# Designing a minibinder against a DUF4364 family protein

The target is a DUF4364 family protein from an unclassified Butyrivibrio, possibly a single domain of it. The site spans a helical patch and a nearby beta strand with a helix beside it. Every structure and binding effect described here is predicted by computation, not measured.

Target sequence: MSSQYLTLYKMIVLYMLRRSEGRLSKAQIYDFILEKEYTNFLTLQEVFSELADSDLITEKSEGNRTYLKMTDAGAETLEFFGNRVNPSIKDEIDEFFKENGMKMRDETAIGAYYKKTGENEYTVYLSATEGGSSLIDISIPVWTEEAAMAVCENWKKKNSSVYRFLLTELM

Starting minibinder, 71 residues: SEEERLIEQFKEFLKEKLKEKGIEVEEIEISQDEKGRWRARIYLKDGEVLNYVASPTTNLNQFFRIVWENV

This is the structural model for those sequences.
């Protein structure tokens, strides 16, 4: 059942899909919409669900990523309602694709979390997945919670170089 | 506040997702630390505690997505 209050956000997603020259991942859409704070995470989940239920988009899961494509019905819906997307929002979408066009080939899913595993021990779990295939999974014990947090934060920045370093040294 | 409402709604959805995976949750804490980083602590009934931490530039909804996709 479709909700009228979601129409703007549905059109934003459809506009992003039209501007992509191929498929676009849910992660890339989350990155844009949640960074710009157009809506919240829970609302965006509902938007994706209703777009799919109405056959306006299709979804294909490959590993840890879900890719979206707009259907012909989605394109027709965007033509009819697309003028409700504020021009300034369209400009921000256009800039997103200009800035991220150079990064679209690097579709790496990054995970990091930790657990307390002893009195003074925390185990950090790090992962990277590319194109649906696991590249690396690491678990590292550290001795303070602050260290565990730092490892998680640095993994987001350094996963690629660490992976290359390991390959270089071990192969 | 609206922020508190979103946090409580997210906690309920997260508990449901984990329950569908057979994991029972005792409590979920979501807060910011003194450096402005969003943090989540998920206390499982088996005694394990999962910890997620965001960078200082990660807003609450981006953090929700990170936690959701990694539980």
């Amino acid at each position: 059942m479709s909700s009228q209050y979601l129409t703007l956000y549905k059109m934003i997603v459809l506009y992003m899909l039209r501007r992509s020259e191929g498929r676009l991942s849910k992660a890339q859409i989350y990155d844009f919409i949640l960074e710009k704070e157009y809506t919240n995470f829970l609302t965006l989940q509902e938007v994706f669900s209703e777009l799919a239920d109405s056959d306006l988009i299709t979804e294909k899961s490959e590993g840890n990523r879900t890719y979206l494509k707009m259907t012909d019905a989605g394109a027709e819906t965007l033509e009819f309602f697309g003028n409700r997307v504020n021009p300034s929002i369209k400009d921000e979408i256009d800039e997103f694709f200009k800035e991220n066009g150079m990064k679209m080939r690097d579709e790496t899913a990054i995970g990091a979390y930790y657990k307390k595993t002893g009195e003074n021990e925390y185990t950090v779990y790090l992962s990277a997945t590319e194109g649906g295939s696991s590249l690396i999974d690491i678990s590292i014990p550290v001795w303070t919670e602050e260290a565990a947090m730092a490892v998680c934060e640095n993994w987001k920045k350094k996963n690629s170089s660490v992976y290359r370093f390991l390959l270089t040294e071990l192969m | 506040s609206e922020e508190e409402r979103l946090i409580e709604q997210f906690k309920e959805f997260l508990k449901e997702k984990l329950k569908e995976k057979g994991i029972e949750v005792e409590e979920i804490e979501i807060s910011q630390d003194e450096k402005g980083r969003w943090r989540a602590r998920i206390y499982l009934k088996d005694g394990e505690v999962l910890n997620y931490v965001a960078s200082p530039t990660t807003n609450l909804n981006q953090f929700f997505r990170i936690v959701w996709e990694n539980v």

Initially, the binder's two helices meet the patch around target Leu34, Phe41 and Leu42, while its third strand lies near target Tyr113 to Lys115. Swaps are always in the binder, and residues numbered above 71 are always the target's. Each candidate makes three swaps in the running best and is compared with it, so no single swap can take the credit or blame.

## Candidate 1

Val53Ala shortens a strand residue touching Tyr114 and Met149. Asn61Arg and Gln62Gly replace helix residues contacting target Leu34; Asn61 also meets target Asn40 and hydrogen-bonds to target Phe41's backbone.

Predicted affinity falls, and no reliable binding arrangement emerges. Lost packing and a helix-weakening glycine may contribute. The starting design remains the running best.

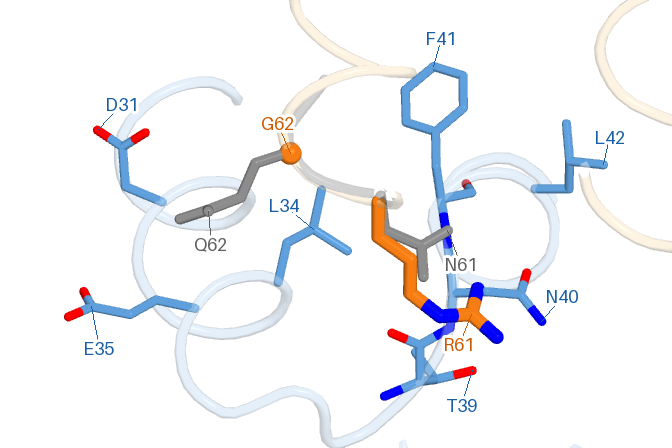
Asn61Arg and Gln62Gly, overlaid on the earlier pose near target Leu34, Asn40 and Phe41, with old side chains gray, new ones orange and target residues blue. In every panel, a dashed line is a polar contact in that particular model; the text goes by what most predictions agree on, which may be fewer bonds.

## Candidate 2

Arg65Tyr replaces a helix residue that lies against target Tyr30 and Phe41 and forms a salt bridge with target Asp31. Ala54Trp and Ser55Ala alter strand positions with little or no contact.

The predicted effect is positive, making this the running best. Tyr65 gives up the salt bridge but touches target Ala27, Tyr30 and Phe41, an aromatic neighborhood that plausibly suits a ring. Neither strand residue makes lasting contact.

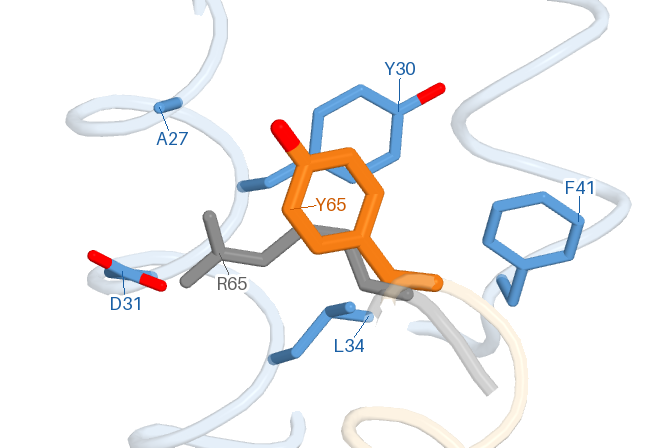
Arg65Tyr beside target Ala27, Tyr30, Asp31 and Phe41.

## Candidate 3

Gln62Leu replaces a helix residue that touches target Leu34 and hydrogen-bonds to target Glu35. Leu50Tyr and Ile66Arg change positions currently without stable partners.

Predicted affinity rises, and all three swaps are kept. The binder shifts: Leu62 rests against target Asp31 and Leu34, while Tyr50 finds no regular partner. Arg66 pairs with target Asp31, possibly helping by restoring a countercharge for that acid.

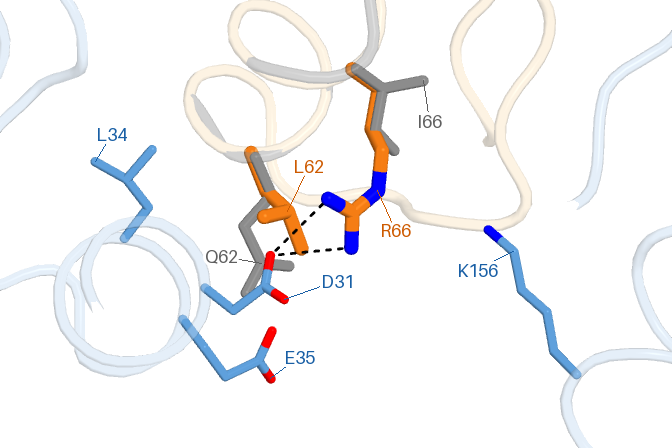
Gln62Leu and Ile66Arg near target Asp31, Leu34 and Glu35, with the old binder overlaid on the new pose.

## Candidate 4

Arg39Glu reverses the charge of a strand residue now lacking stable contact. Asn51Met and Asn70Val replace residues that only graze Lys115 and Tyr113, respectively.

This candidate becomes the running best, as predicted affinity rises. Met51 lies against Tyr113 and Lys115, Val70 contacts the same pair, and Glu39 brushes Lys156. Binder Tyr50 and Tyr52 gain backbone hydrogen bonds with Lys116 and Tyr114, and binder Val49's backbone bonds to Tyr122. Nonpolar packing probably helps the two strands join as a sheet.

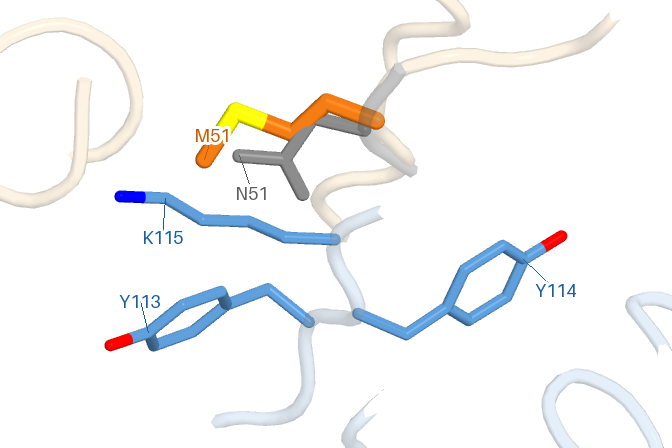
Asn51Met beside target Tyr113, Tyr114 and Lys115, with the old binder overlaid on the new pose.

## Candidate 5

Phe13Tyr and Phe64Glu alter two rings on target Phe41; Phe13 also reaches target Leu42 and Gln45. Val49Ile enlarges the loop residue contacting Tyr122 and Glu145.

The predicted effect is negative, so the swaps are dropped. Tyr13 hydrogen-bonds to target Gln45, and Ile49 adds Tyr114 but loses the bond to Tyr122. Glu64 puts a charge against target Phe41, where shedding water is probably costly.

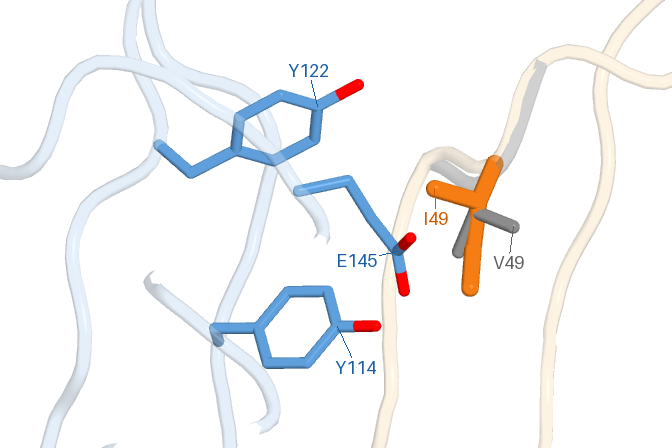
Val49Ile among target Tyr114, Tyr122 and Glu145.

## Candidate 6

Tyr52Met replaces a ring that touches Tyr114, Met149 and Cys152 and hydrogen-bonds to Lys156. Pro56Phe changes a loop residue on Ile110, and Val71Trp one skimming Lys115.

Predicted affinity falls sharply, and the running best stands. Phe56 gains neighbors and Trp71 has no stable partner. Met52 retains only its Tyr114 contacts, suggesting that methionine cannot replace tyrosine's reach to the target helix.

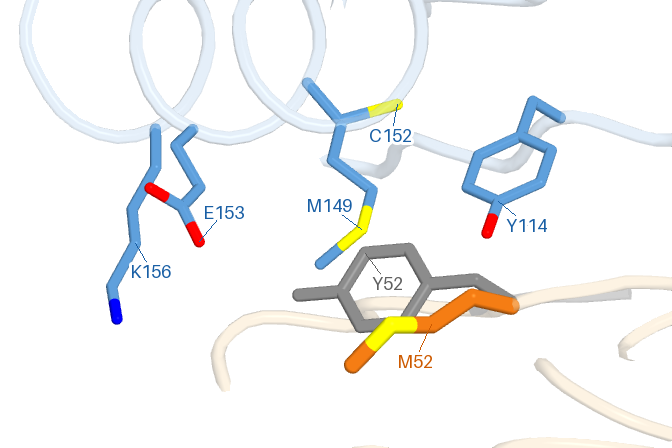
Tyr52Met near target Tyr114, Met149, Cys152 and Lys156.

## Candidate 7

Tyr52Leu changes the same ring spanning target strand and helix. Val53Ala trims a residue now on Tyr113, and Phe64Tyr adds a hydroxyl to a ring on target Phe41.

The predicted effect is strongly negative, and nothing is kept. No dependable pose is available to explain it, though shrinking adjacent strand residues could loosen the packing.

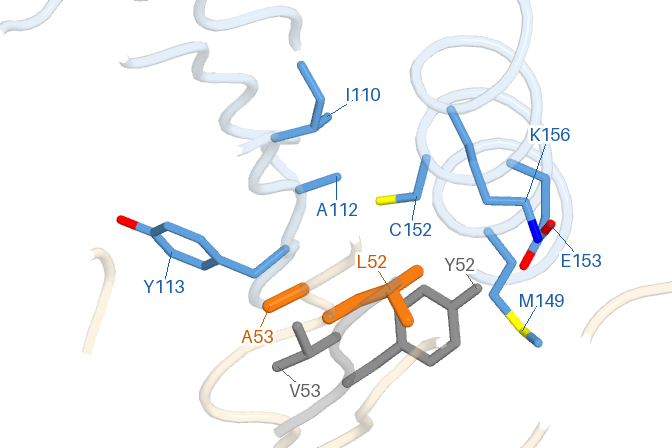
Tyr52Leu and Val53Ala near target Tyr113, Met149, Cys152 and Lys156.

## Candidate 8

Val53Met and Val70Tyr enlarge two residues on Tyr113. Asn61Val replaces the residue touching target Asn40 and bonding to target Phe41's backbone.

The set is discarded after a steep fall in predicted affinity. The binder's placement is uncertain, so the cause is too. Valine has no side-chain hydrogen bond to offer, and the larger residues might crowd Tyr113.

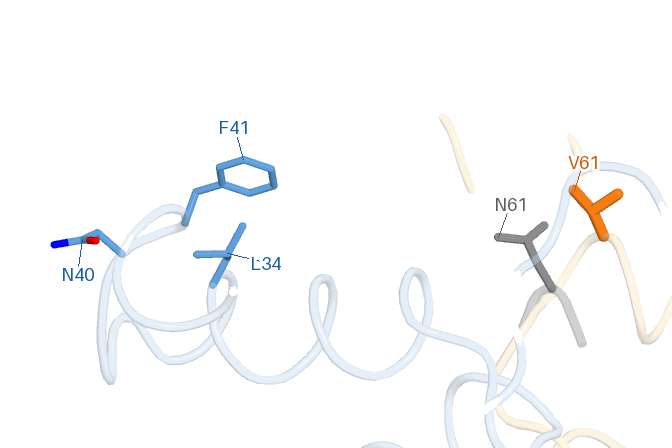
Asn61Val beside target Leu34, Asn40 and Phe41.

## Candidate 9

Leu6Ala shortens a helix residue touching target Asn40. Pro56Asp changes the loop on Ile110, and Asn59Asp replaces an amide bonded to target Leu34's backbone.

Predicted affinity falls, leaving the running best unchanged. Asp56 gains a backbone hydrogen bond with Ile110, but Ala6 and Asp59 lose their contacts, which may outweigh it. Aspartate's charged side chain cannot donate a hydrogen bond as asparagine's can.

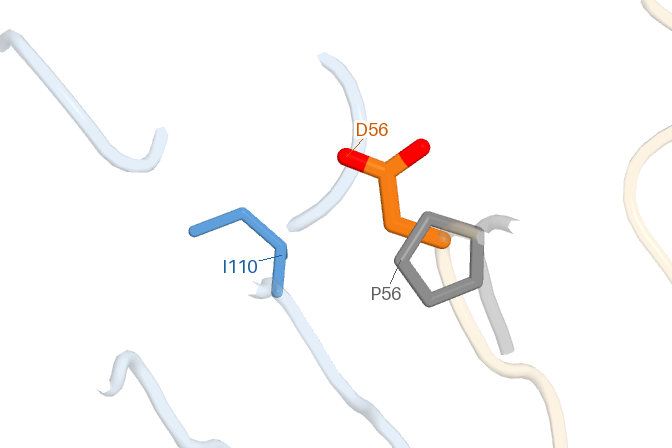
Pro56Asp beside target Ile110.

## Candidate 10

Glu48Gln neutralizes a loop residue salt-bridged to Lys116. Phe64Trp enlarges a ring on target Phe41, and Val70Met lengthens a residue contacting Tyr113 and Lys115.

The predicted effect is large and negative, so none survives. Trp64 additionally reaches target Leu42, but the salt bridge disappears, along with hydrogen bonds to Lys115, Tyr122 and Lys156. The strand interface appears to loosen.

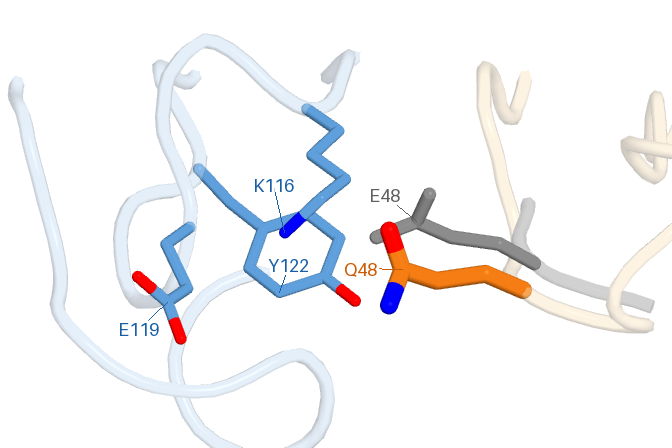
Glu48Gln near target Lys116, Glu119 and Tyr122.

## Candidate 11

Asn59Arg replaces the donor to target Leu34's backbone. Leu62Val shortens a residue on target Asp31, and Val71Leu enlarges one grazing Lys115.

Predicted affinity falls, and these swaps are set aside. Arg59 forms a salt bridge with target Glu35, Val62 touches target Leu34 and Glu35, and Leu71 remains peripheral. The gains may not offset binder Met51 and Asn61 losing their packing against Tyr113 and target Phe41, respectively.

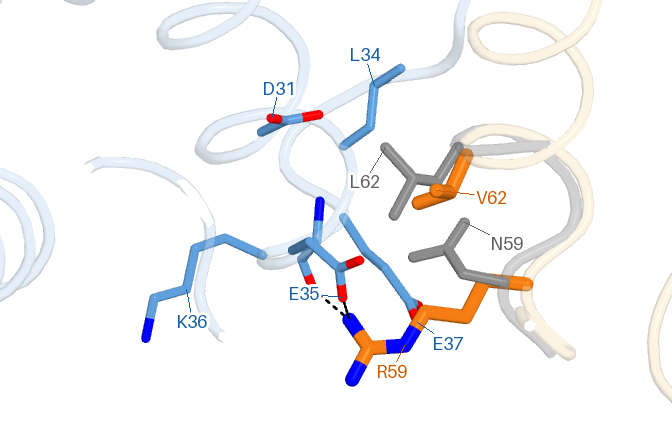
Asn59Arg and Leu62Val near target Asp31, Leu34 and Glu35.

## Candidate 12

Pro56Arg replaces the loop proline on Ile110. In the second helix, Leu60Val changes a residue without stable target contact, and Trp68Tyr one lying on target Phe41.

The predicted effect is positive, giving a new running best. Arg56 hydrogen-bonds to Thr108's backbone and pairs backbones with Ile110. Unlike proline, it has a backbone NH, which probably extends the sheet, although Asp56 also paired in a candidate that fared worse. Tyr68 touches target Phe41 and Gln45, while Val60 remains uninvolved.

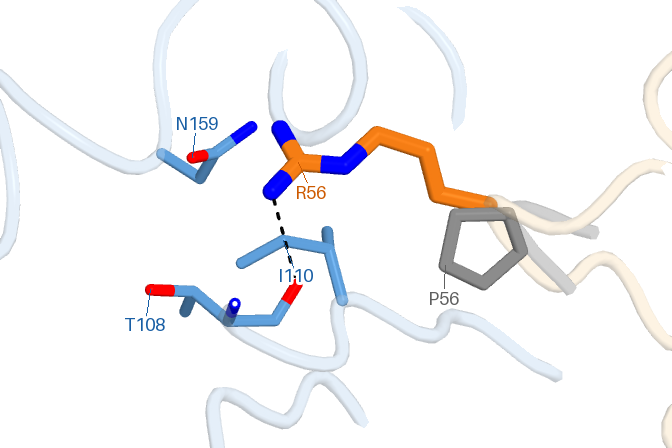
Pro56Arg near target Thr108, Ile110 and Asn159.

## Candidate 13

Met51Glu, Tyr52Trp and Val53Tyr rewrite the middle of the strand. The outer two residues touch Tyr113, while Tyr52 pairs with Tyr114 and reaches the target helix.

Predicted affinity falls a long way, and the changes are dropped. The binder shifts, leaving Trp52 only skimming Ala112 and Tyr53 against Lys156. Glu51 pairs with Lys156 but approaches the like-charged Glu153. Added bulk and charge probably disrupt the strand alignment.

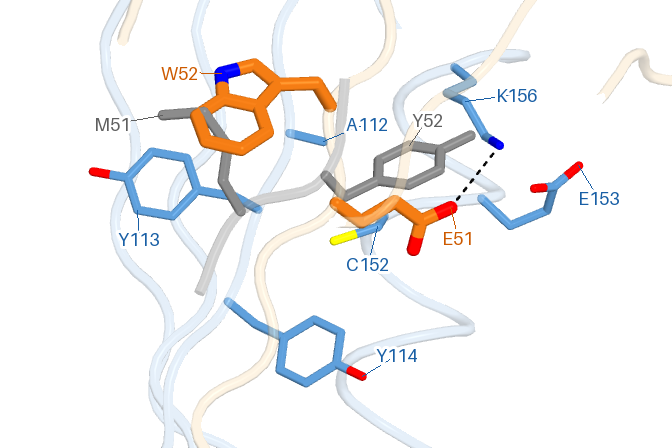
Tyr52Trp and Met51Glu near target Tyr113, Tyr114, Glu153 and Lys156, with the old binder overlaid on the new pose.

## Candidate 14

Glu48Ala and Arg66Met replace the salt-bridge partners of Lys116 and target Asp31. Gln9Asn shortens a residue brushing target Leu42.

A strongly negative predicted effect leaves the running best in place. Asn9 changes little, Ala48 only grazes Tyr122, and Met66 lies against Thr108 to Ile110. Losing both salt bridges and binder Arg56's bonds to Thr108 and Ile110 is a likely explanation.

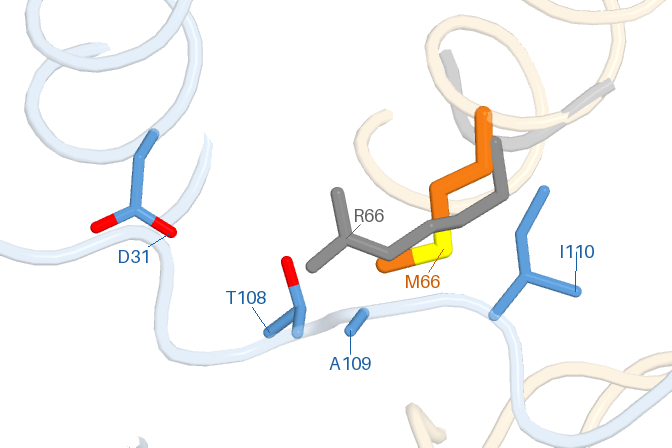
Arg66Met near target Asp31, Thr108, Ala109 and Ile110.

## Candidate 15

Met51Asn and Val70Asn restore the starting residues at two positions touching Tyr113 and Lys115. Tyr52Phe removes the hydroxyl from the residue bonded to Lys156.

Predicted affinity falls steeply, so nothing carries forward. The binder moves: Asn51 meets Tyr114, Phe52 hardly reaches Tyr113, and Asn70 disengages. The strand pairing may depend on the nonpolar contacts, the hydroxyl, or both.

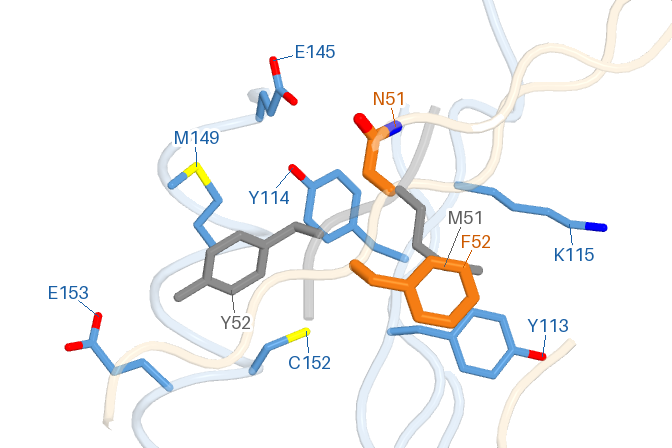
Tyr52Phe and Met51Asn near target Tyr113, Tyr114, Lys115 and Met149.

## Candidate 16

Phe13Met replaces a ring on target Phe41, Leu42 and Gln45, and Tyr65Phe alters one on target Ala27, Tyr30 and Phe41. Ala55Ser changes a residue skimming Ile110 and Gly111.

The predicted effect is markedly negative, and the set is rejected. Met13 and Phe65 keep those partners, and Ser55 stays marginal. Hydrogen bonds to Tyr122 and Thr108 vanish elsewhere, but the local contacts do not explain so large a loss.

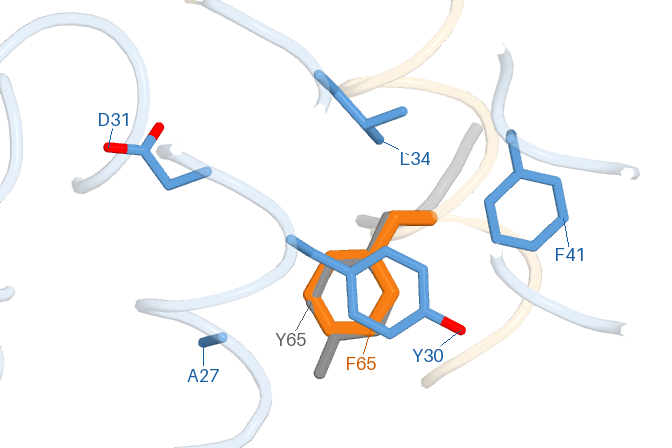
Tyr65Phe beside target Ala27, Tyr30 and Phe41.

## Candidate 17

Tyr52Lys replaces the ring reaching Met149, Cys152 and Lys156. Arg56Asn and Arg66Gln remove the arginines engaging Thr108, Ile110 and target Asp31.

Again the running best holds, as predicted affinity falls sharply. Lys52 keeps only Tyr114, Asn56 just brushes Ile110, and Gln66 loses the salt bridge. Binder Trp54 moves from Ile110 and Gly111 toward Met149 and Cys152, apparently without compensating.

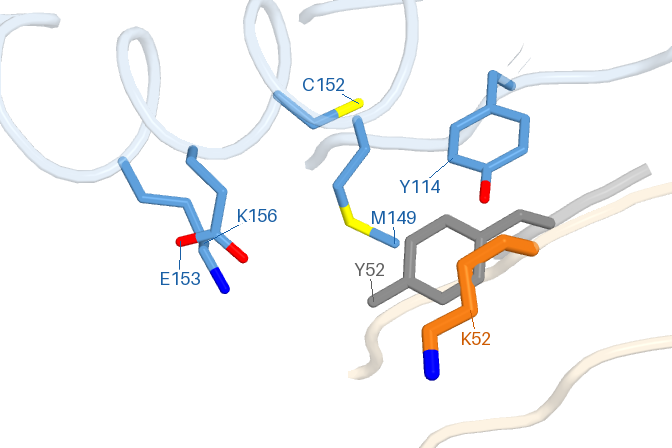
Tyr52Lys near target Tyr114, Met149, Cys152 and Lys156.

## Candidate 18

Met51Leu and Val53Tyr change strand residues on Tyr113. Trp54Tyr shrinks a ring that now touches Ile110, Gly111 and Lys156, its backbone paired with Ala112.

The predicted effect is strongly negative, and none is adopted. Tyr53 stays on Tyr113, but Leu51 retains only Lys115, and Tyr54 loses Ile110 and Gly111. Reduced coverage of the target strand probably contributes.

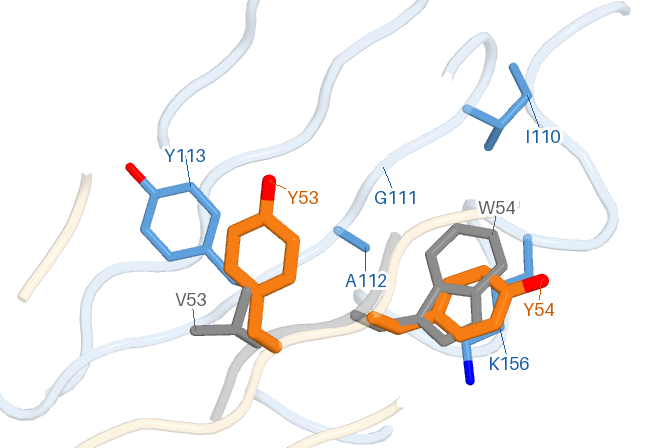
Trp54Tyr and Val53Tyr near target Ile110, Gly111, Tyr113 and Lys156.

## What the target wants

The best design is candidate 12, which also carries the swaps of candidates 2, 3 and 4. Its predicted affinity is far above the start's, and its interface is modelled with confidence.

Final sequence: SEEERLIEQFKEFLKEKLKEKGIEVEEIEISQDEKGRWEARIYLKDGEVYMYVWARTTNVNLFFYRVYEVV

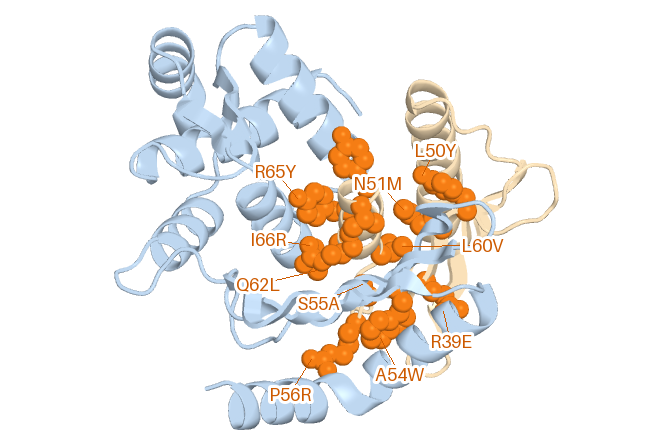
The final complex, with the target pale blue, the binder pale orange and side chains differing from the start as orange spheres.

The predictions favor a binder strand that pairs along target Ile110 to Lys116. Tyrosine suits binder position 52, packing against Met149 and Cys152 while bonding to Lys156; every candidate replacing it fares much worse, though always with other swaps. Nonpolar Met51, Val53 and Val70 of the binder cover Tyr113, its broad Trp54 covers Ile110 and Gly111, and its Arg56 continues the pairing.

Around target Phe41, the predictions favor aromatic rings at binder positions 10, 13, 64, 65 and 68, with binder Asn59 and Asn61 bonding to the target backbone. Complementary charges complete the interface: binder Glu39 with Lys156, binder Glu48 with Lys116, and binder Arg66 with target Asp31.

The changes to avoid, on these predictions, are placing charge against target Phe41, removing those salt bridges, resizing binder Val53, and trading established strand pairing for extra contacts elsewhere.